The target is a type II toxin-antitoxin system RelE family toxin from Nocardiaceae.

Target sequence: MTPNRYSVTFTSSAKRDLKKIAKHDRKLATDLLDFAENLGGNPRPHGCTKLTDREGYRVRFGDFRILYLVLDKEVEVHVFRVGDRKEVY

Starting antibody Fv, numbered sequentially along each chain: VH: QVQLVESGGNVVQPGRSLRLSCTASGFTFGYYRMHWVRQAPDKGLEWVAIITGYRSNTFYADSVKGRFTISRDNSKDTLYLQMNSLRAEDTAVYYCAKEGYYYSPDYGRDVWGQGTTVTVSS VL: DIQMTQSPSTLSASVGDRVTITCRASQSVIKHLAWYQQKPGKAPKLLIYKASSLESGVPSRFSGSGSGTEFTLTISGLQPDDFATYYCQQDNNGYTFGQGTKVEIK

The two are predicted to dock like this:
Amino acid sequence: MTPNRYSVTFTSSAKRDLKKIAKHDRKLATDLLDFAENLGGNPRPHGCTKLTDREGYRVRFGDFRILYLVLDKEVEVHVFRVGDRKEVY
Amino acid sequence: QVQLVESGGNVVQPGRSLRLSCTASGFTFGYYRMHWVRQAPDKGLEWVAIITGYRSNTFYADSVKGRFTISRDNSKDTLYLQMNSLRAEDTAVYYCAKEGYYYSPDYGRDVWGQGTTVTVSS
Amino acid sequence: DIQMTQSPSTLSASVGDRVTITCRASQSVIKHLAWYQQKPGKAPKLLIYKASSLESGVPSRFSGSGSGTEFTLTISGLQPDDFATYYCQQDNNGYTFGQGTKVEIK
């Protein structure tokens, strides 16, 4: 059994990132949102990587990256950045 | 191997209900958006419904909205389609289909079941 | 919503021919378009996604191109296994299929 255990929230910055993407490709923004929400079911999927210069993780979705925190005690995932890999440095 | 198997197709009268099942294997079911697609005899493909992964948001074609309900049980790796108020025009082979790659957008519907037949006639 | 129109509805071709099938959208779908092959009594099989990306295991004689409202599927050097019906599907807004193109042996 794999219940949906973590709540997923988005910071103001991540919401703004998704809005920018949606202006040009609403389907892509929806797909990114759906993928990010699935982190609630598995906050550390095979494709995730720990960030080197700060707390958190990144995960790949096509040419995009989703940056997030996993708060295991609070059972929360906080998405704080969504962007093309060349712009998320 | 990734596999989808539909069941529950039957011959029913108009106005009746039927529930279809689609059992998945070989992948982490809860990750993937799942679809129902139907094909009437000697006709083309018609998309019916989608359900997203763990959040289980649902969307429907106008032709079935209000009558059909897509659902999933991720603990059983099973997708469902509840079909109420069936009409003759709902007669079709019903396929379940998996969204493509979890880590990339727009990978199409890469795996399909072999279909289950629903016939609605008086 | 978004309507998809394929042309031709049916075409006759010989083994070795170059075959082109067109799919036109009523409004832009960007590159959110897939192509499927279906043989009688069988489930559809994905060939192309994102307009031009070849699905794993699909022969390189299949190619897709286009963006916006006009898309093509090309089969270079038609083989006996390629006689089938082909569908486009947009997934930009909804998941609408074209009506299909049947490729028959001449």

Every structure and binding outcome here comes from computation, not from experiment.

## Mutant 1

What does heavy Y31L/Y54H/Y102F do to binding?

Prediction: Computed binding goes down sharply. In the parent sequence (the best design so far), all three tyrosines meet target N38, and heavy Y31 also hydrogen-bonds to target N42. The mutant has no reliable placement, so its contacts are unknown.

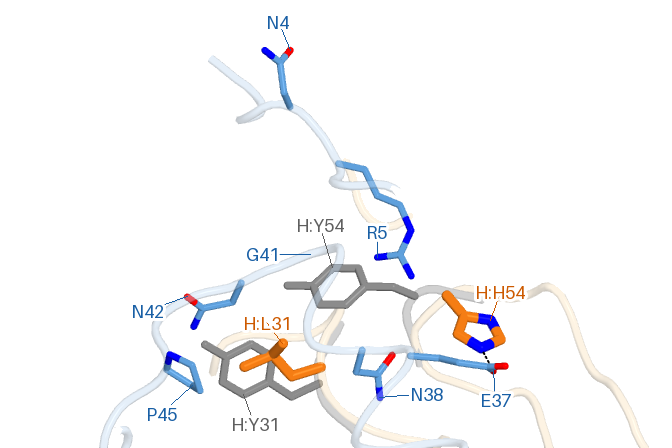
Heavy Y31L/Y54H near target N38, G41 and N42, with old side chains gray, new ones orange and target residues blue. Each close-up shows one of several predicted models, with close polar atoms joined by dashes; a bond that most other predictions lack is treated as absent in the text.

## Mutant 2

How does heavy Y54T fare with light H32E?

Prediction: It scores far below the parent sequence, with no dependable pose. Light H32 originally hydrogen-bonds to target D25, which glutamate might repel, while threonine removes the ring lying against target N38 and G41.

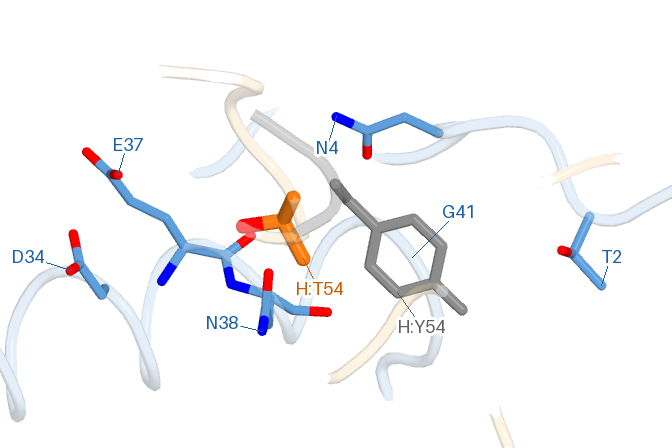
Heavy Y54T, overlaid on the parent pose, near target N38 and G41.

## Mutant 3

What follows from heavy Y54N/Y103R/D106L?

Prediction: Predicted affinity is much lower. In the parent sequence, heavy Y103 rests on target F35, P45 and V59, and heavy D106 forms a salt bridge with target K27. The new pose is uncertain, but arginine may suit that nonpolar patch poorly, and leucine cannot pair charges.

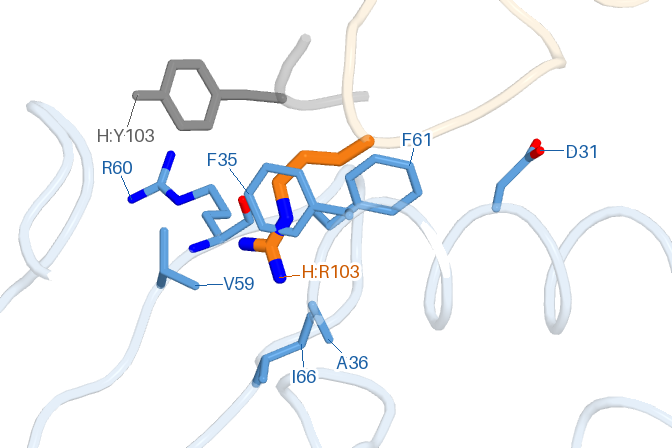
Heavy Y103R, overlaid on the parent pose, near target F35 and V59.

## Mutant 4

What happens with heavy P105Y and light H32W?

Prediction: Predicted binding is greatly reduced. Heavy P105 nestles against target L28, D31 and F61, and light H32 against target D25 and K27. Larger rings may crowd these sites, though no trustworthy pose confirms this.

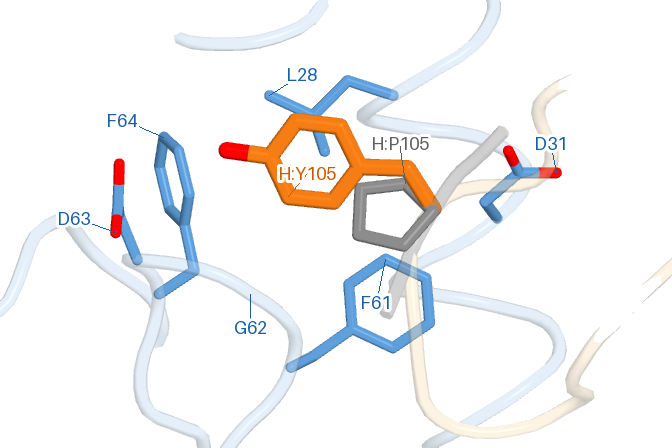
Heavy P105Y beside target L28, D31 and F61.

## Mutant 5

Where does heavy S104E/D106E with light N92R land?

Prediction: It comes out far behind in the prediction. Heavy S104 and light N92 only graze the target beforehand, while heavy D106 pairs with target K27. The mutant cannot be placed reliably, leaving the cause open.

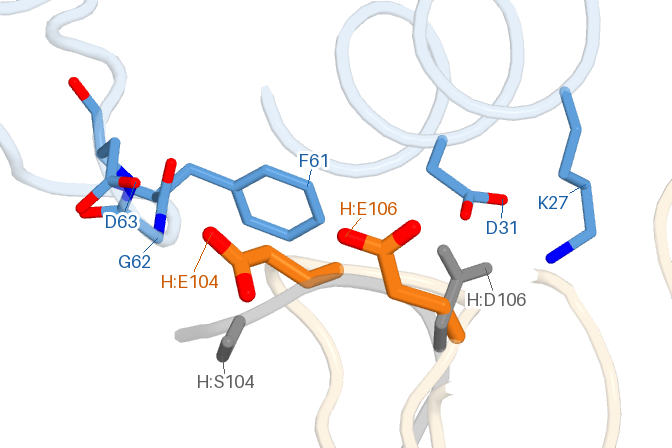
Heavy S104E/D106E, overlaid on the parent pose, near target K27, F61 and G62.

## Mutant 6

What is the effect of heavy R55V?

Prediction: Predicted binding is improved, and this becomes the parent sequence. At this CDR-H2 position, both arginine and valine lie against target E37. Arginine makes no salt bridge there, so a compact, less flexible side chain may supply the same contact at lower cost.

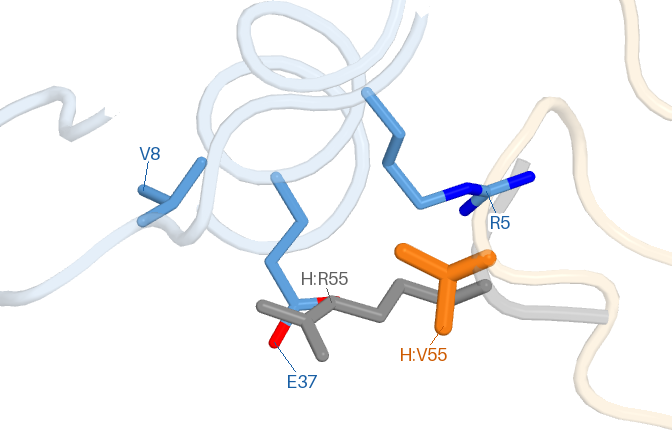
Heavy R55V beside target R5, V8 and E37.

## Mutant 7

How does heavy Y54R/V55I/Y103F compare?

Prediction: It scores far below the parent sequence and lacks a credible pose. Heavy Y54 contacts target R5, N38 and G41 beforehand, so arginine might meet a like charge. The milder edits facing target E37 and F35 could also contribute.

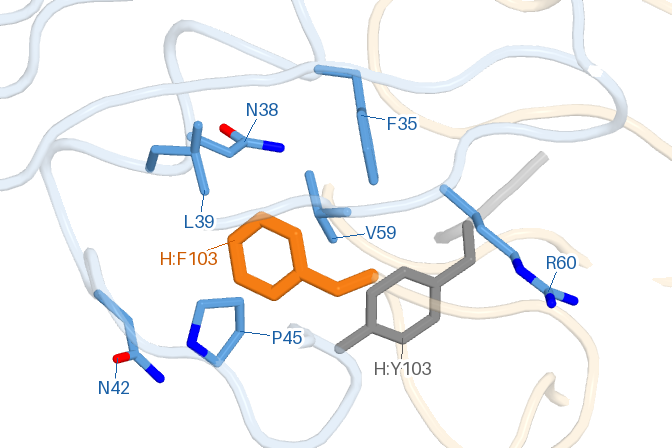
Heavy Y103F near target F35, P45 and V59.

## Mutant 8

What comes of heavy Y54V/Y103F/S104H?

Prediction: Computed binding goes down steeply. Heavy V54 keeps target N38 but loses G41, heavy F103 keeps target F35 but loses P45 and V59, and heavy H104 remains peripheral. Thinner packing plausibly contributes.

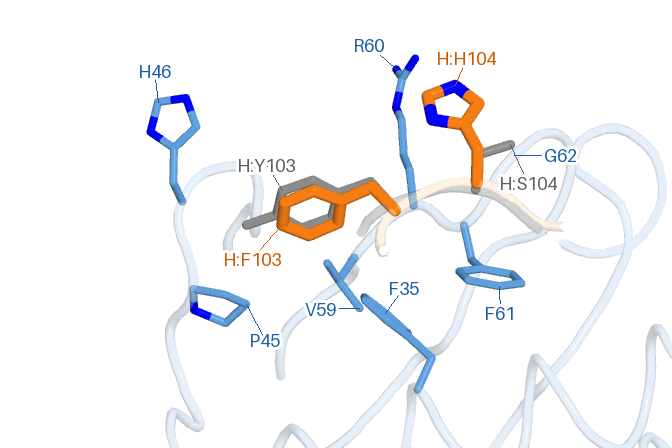
Heavy Y103F/S104H near target F35, P45, F61 and G62.

## Mutant 9

What does heavy Y31W/Y101W change?

Prediction: Predicted affinity is higher, and both edits carry forward. In CDR-H1, heavy W31 trades tyrosine's contacts with target N42 for packing against target F35, N38 and P45. In CDR-H3, heavy Y101 has no lasting contact, whereas tryptophan covers target D31, D34, F35 and F61.

The pose shifts, costing heavy Y54 and Y103 their backbone hydrogen bonds to target R5 and G62, respectively. Broader aromatic packing probably outweighs this, though neither edit is tested alone.

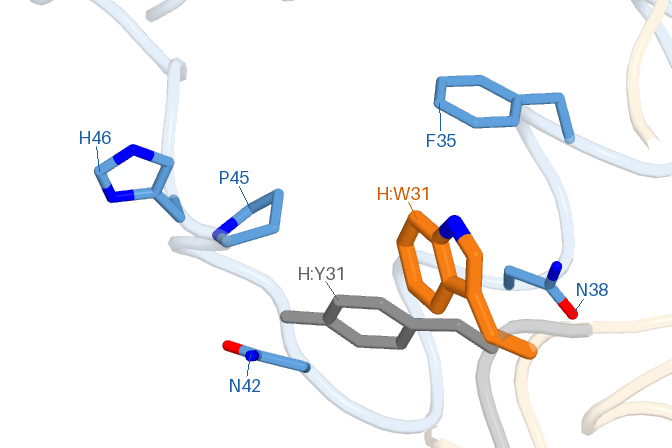
Heavy Y31W beside target F35, N38, N42 and P45.

## Mutant 10

How does heavy G30H/Y54S fare with light D91Y?

Prediction: Predicted binding is strongly reduced, and the pose is unresolved. Heavy G30 only brushes target N38, but the other edits remove a ring packed there and light D91's salt bridge to target K27. Either loss could matter.

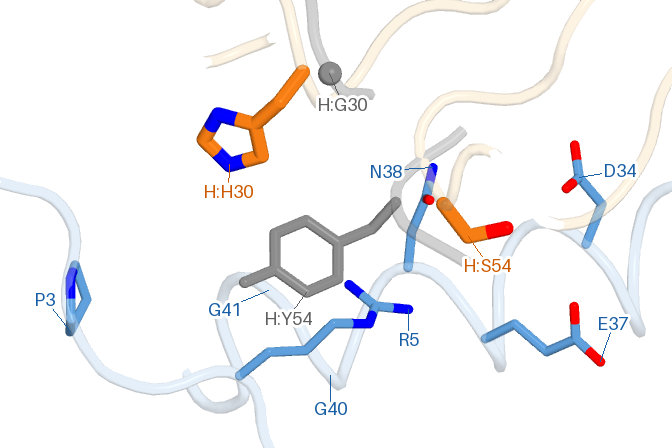
Heavy G30H/Y54S near target E37, N38 and G41.

## Mutant 11

What results from heavy W31D/R33Y/W101Y?

Prediction: The mutant falls far behind in the prediction. It gives up both tryptophans around target F35 and heavy R33's salt bridges to target D31 and D34. No convincing pose emerges, and these losses cannot be separated.

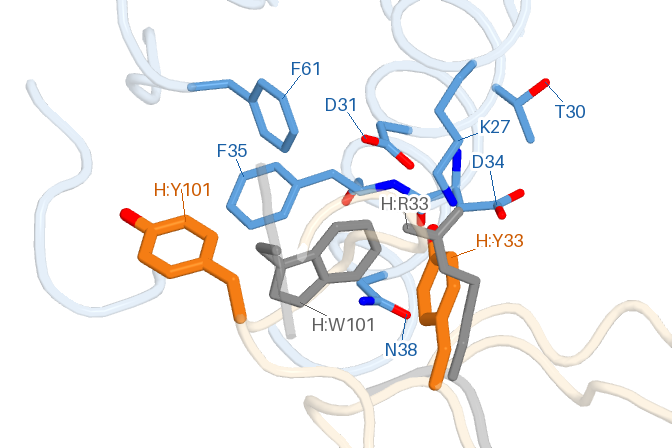
Heavy R33Y/W101Y, overlaid on the parent pose, near target D31, D34 and F35.

## Mutant 12

Where does heavy Y103N with light I30L/E55Q land?

Prediction: It comes out ahead in the prediction, and all three edits join the parent sequence. Heavy N103 keeps target F61 but releases F35. Light L30 meets target D25 as isoleucine does, and light position 55 has no stable contact either way. These contacts do not explain the gain.

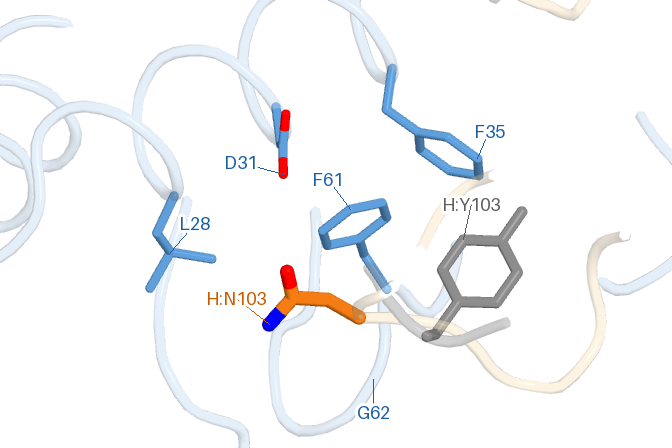
Heavy Y103N near target F35, F61 and G62.

## Mutant 13

What happens with heavy R33Q/Y54K/N103Q?

Prediction: Predicted affinity is far lower, with no reliable pose. Neutral glutamine cannot reproduce heavy R33's salt bridges to target D31 and D34. That may contribute, alongside the edits facing target N38 and F61.

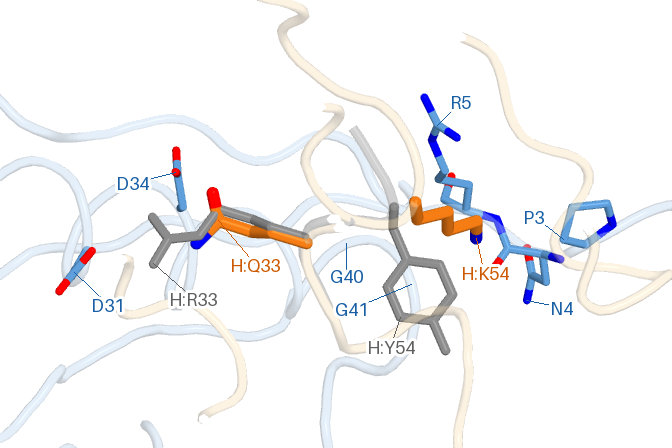
Heavy R33Q/Y54K, overlaid on the parent pose, near target R5, D31, D34 and G41.

## Mutant 14

How does heavy Y54K/E99H with light D91T compare?

Prediction: Computed binding goes down by a wide margin. Heavy E99 and light D91 both form salt bridges with target K27, and their replacements form none. Heavy K54 retains target G41 but loses N38. The pose shifts, and heavy W101 leaves target D31 and D34, suggesting that the edited residues help position the antibody.

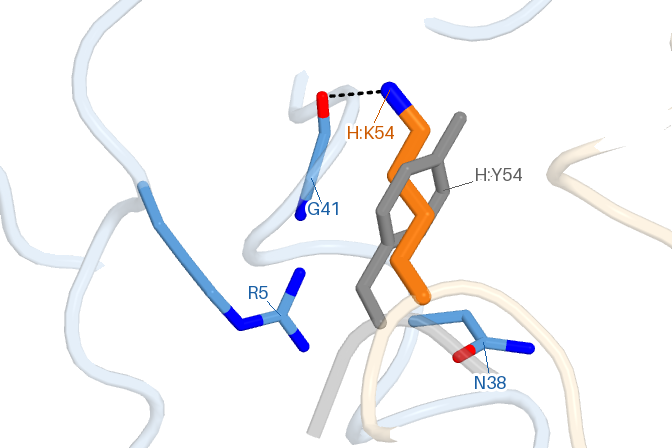
Heavy Y54K near target R5, N38 and G41.

## Mutant 15

What follows from heavy Y54Q with light D91L?

Prediction: It scores below the parent sequence. Heavy Q54 preserves tyrosine's contacts with target N38 and G41, but light L91 loses the salt bridge and hardly reaches target K27. Heavy W101 also loses target D31, D34 and F35, which new contacts elsewhere apparently do not offset.

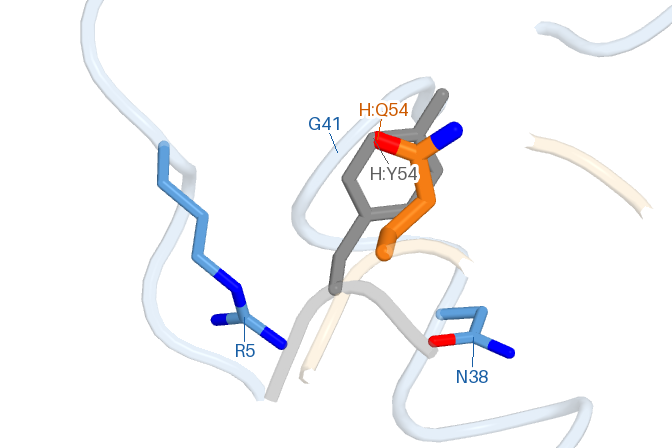
Heavy Y54Q near target R5, N38 and G41.

## Mutant 16

What does heavy Y54R do alone?

Prediction: Predicted binding is reduced. Heavy R54 keeps the backbone hydrogen bond to target N38 but no longer packs against it, lying instead on target G40 and G41, close to positively charged target R5. Losing the tyrosine ring probably matters, and repulsion may add to the cost.

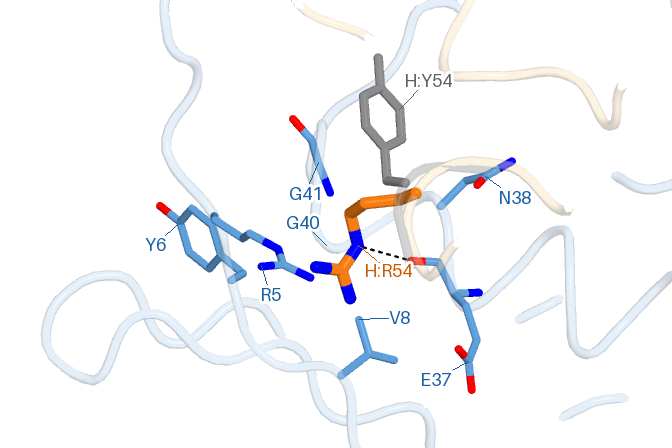
Heavy Y54R near target R5, N38, G40 and G41.

## What the predictions favor

The best design carries heavy Y31W/R55V/Y101W/Y103N and light I30L/E55Q. Its predicted binding is far above that of the starting design, and its interface is modelled with confidence.

Final sequence: VH: QVQLVESGGNVVQPGRSLRLSCTASGFTFGWYRMHWVRQAPDKGLEWVAIITGYVSNTFYADSVKGRFTISRDNSKDTLYLQMNSLRAEDTAVYYCAKEGWYNSPDYGRDVWGQGTTVTVSS VL: DIQMTQSPSTLSASVGDRVTITCRASQSVLKHLAWYQQKPGKAPKLLIYKASSLQSGVPSRFSGSGSGTEFTLTISGLQPDDFATYYCQQDNNGYTFGQGTKVEIK

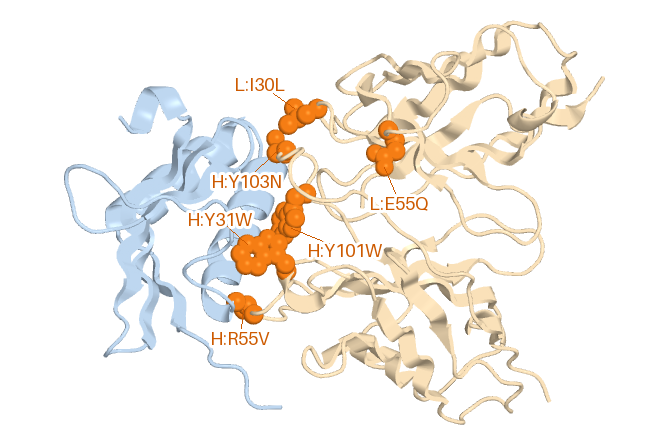
The final complex, with the target pale blue, the antibody pale orange and side chains that differ from the start as orange spheres.

The predictions favor broad aromatic cover around target F35 and N38, supplied by tryptophans at heavy 31 and 101 and tyrosine at heavy 54. Matched charges accompany it: heavy R33 pairs with target D31 and D34, while acidic heavy E99 and light D91 hold target K27. Light H32 offers target D25 a hydrogen bond, with nonpolar light L30 alongside. Compact valine is preferred to arginine at heavy 55, and heavy 103 accepts asparagine once the tryptophans are present.

The predictions argue against replacing heavy Y54, removing the charged partners of target K27, D31 and D34, or adding bulk at heavy 105 and light 32. Only heavy R55V and Y54R are tested singly, so the other preferences are inferred from contacts and combined edits.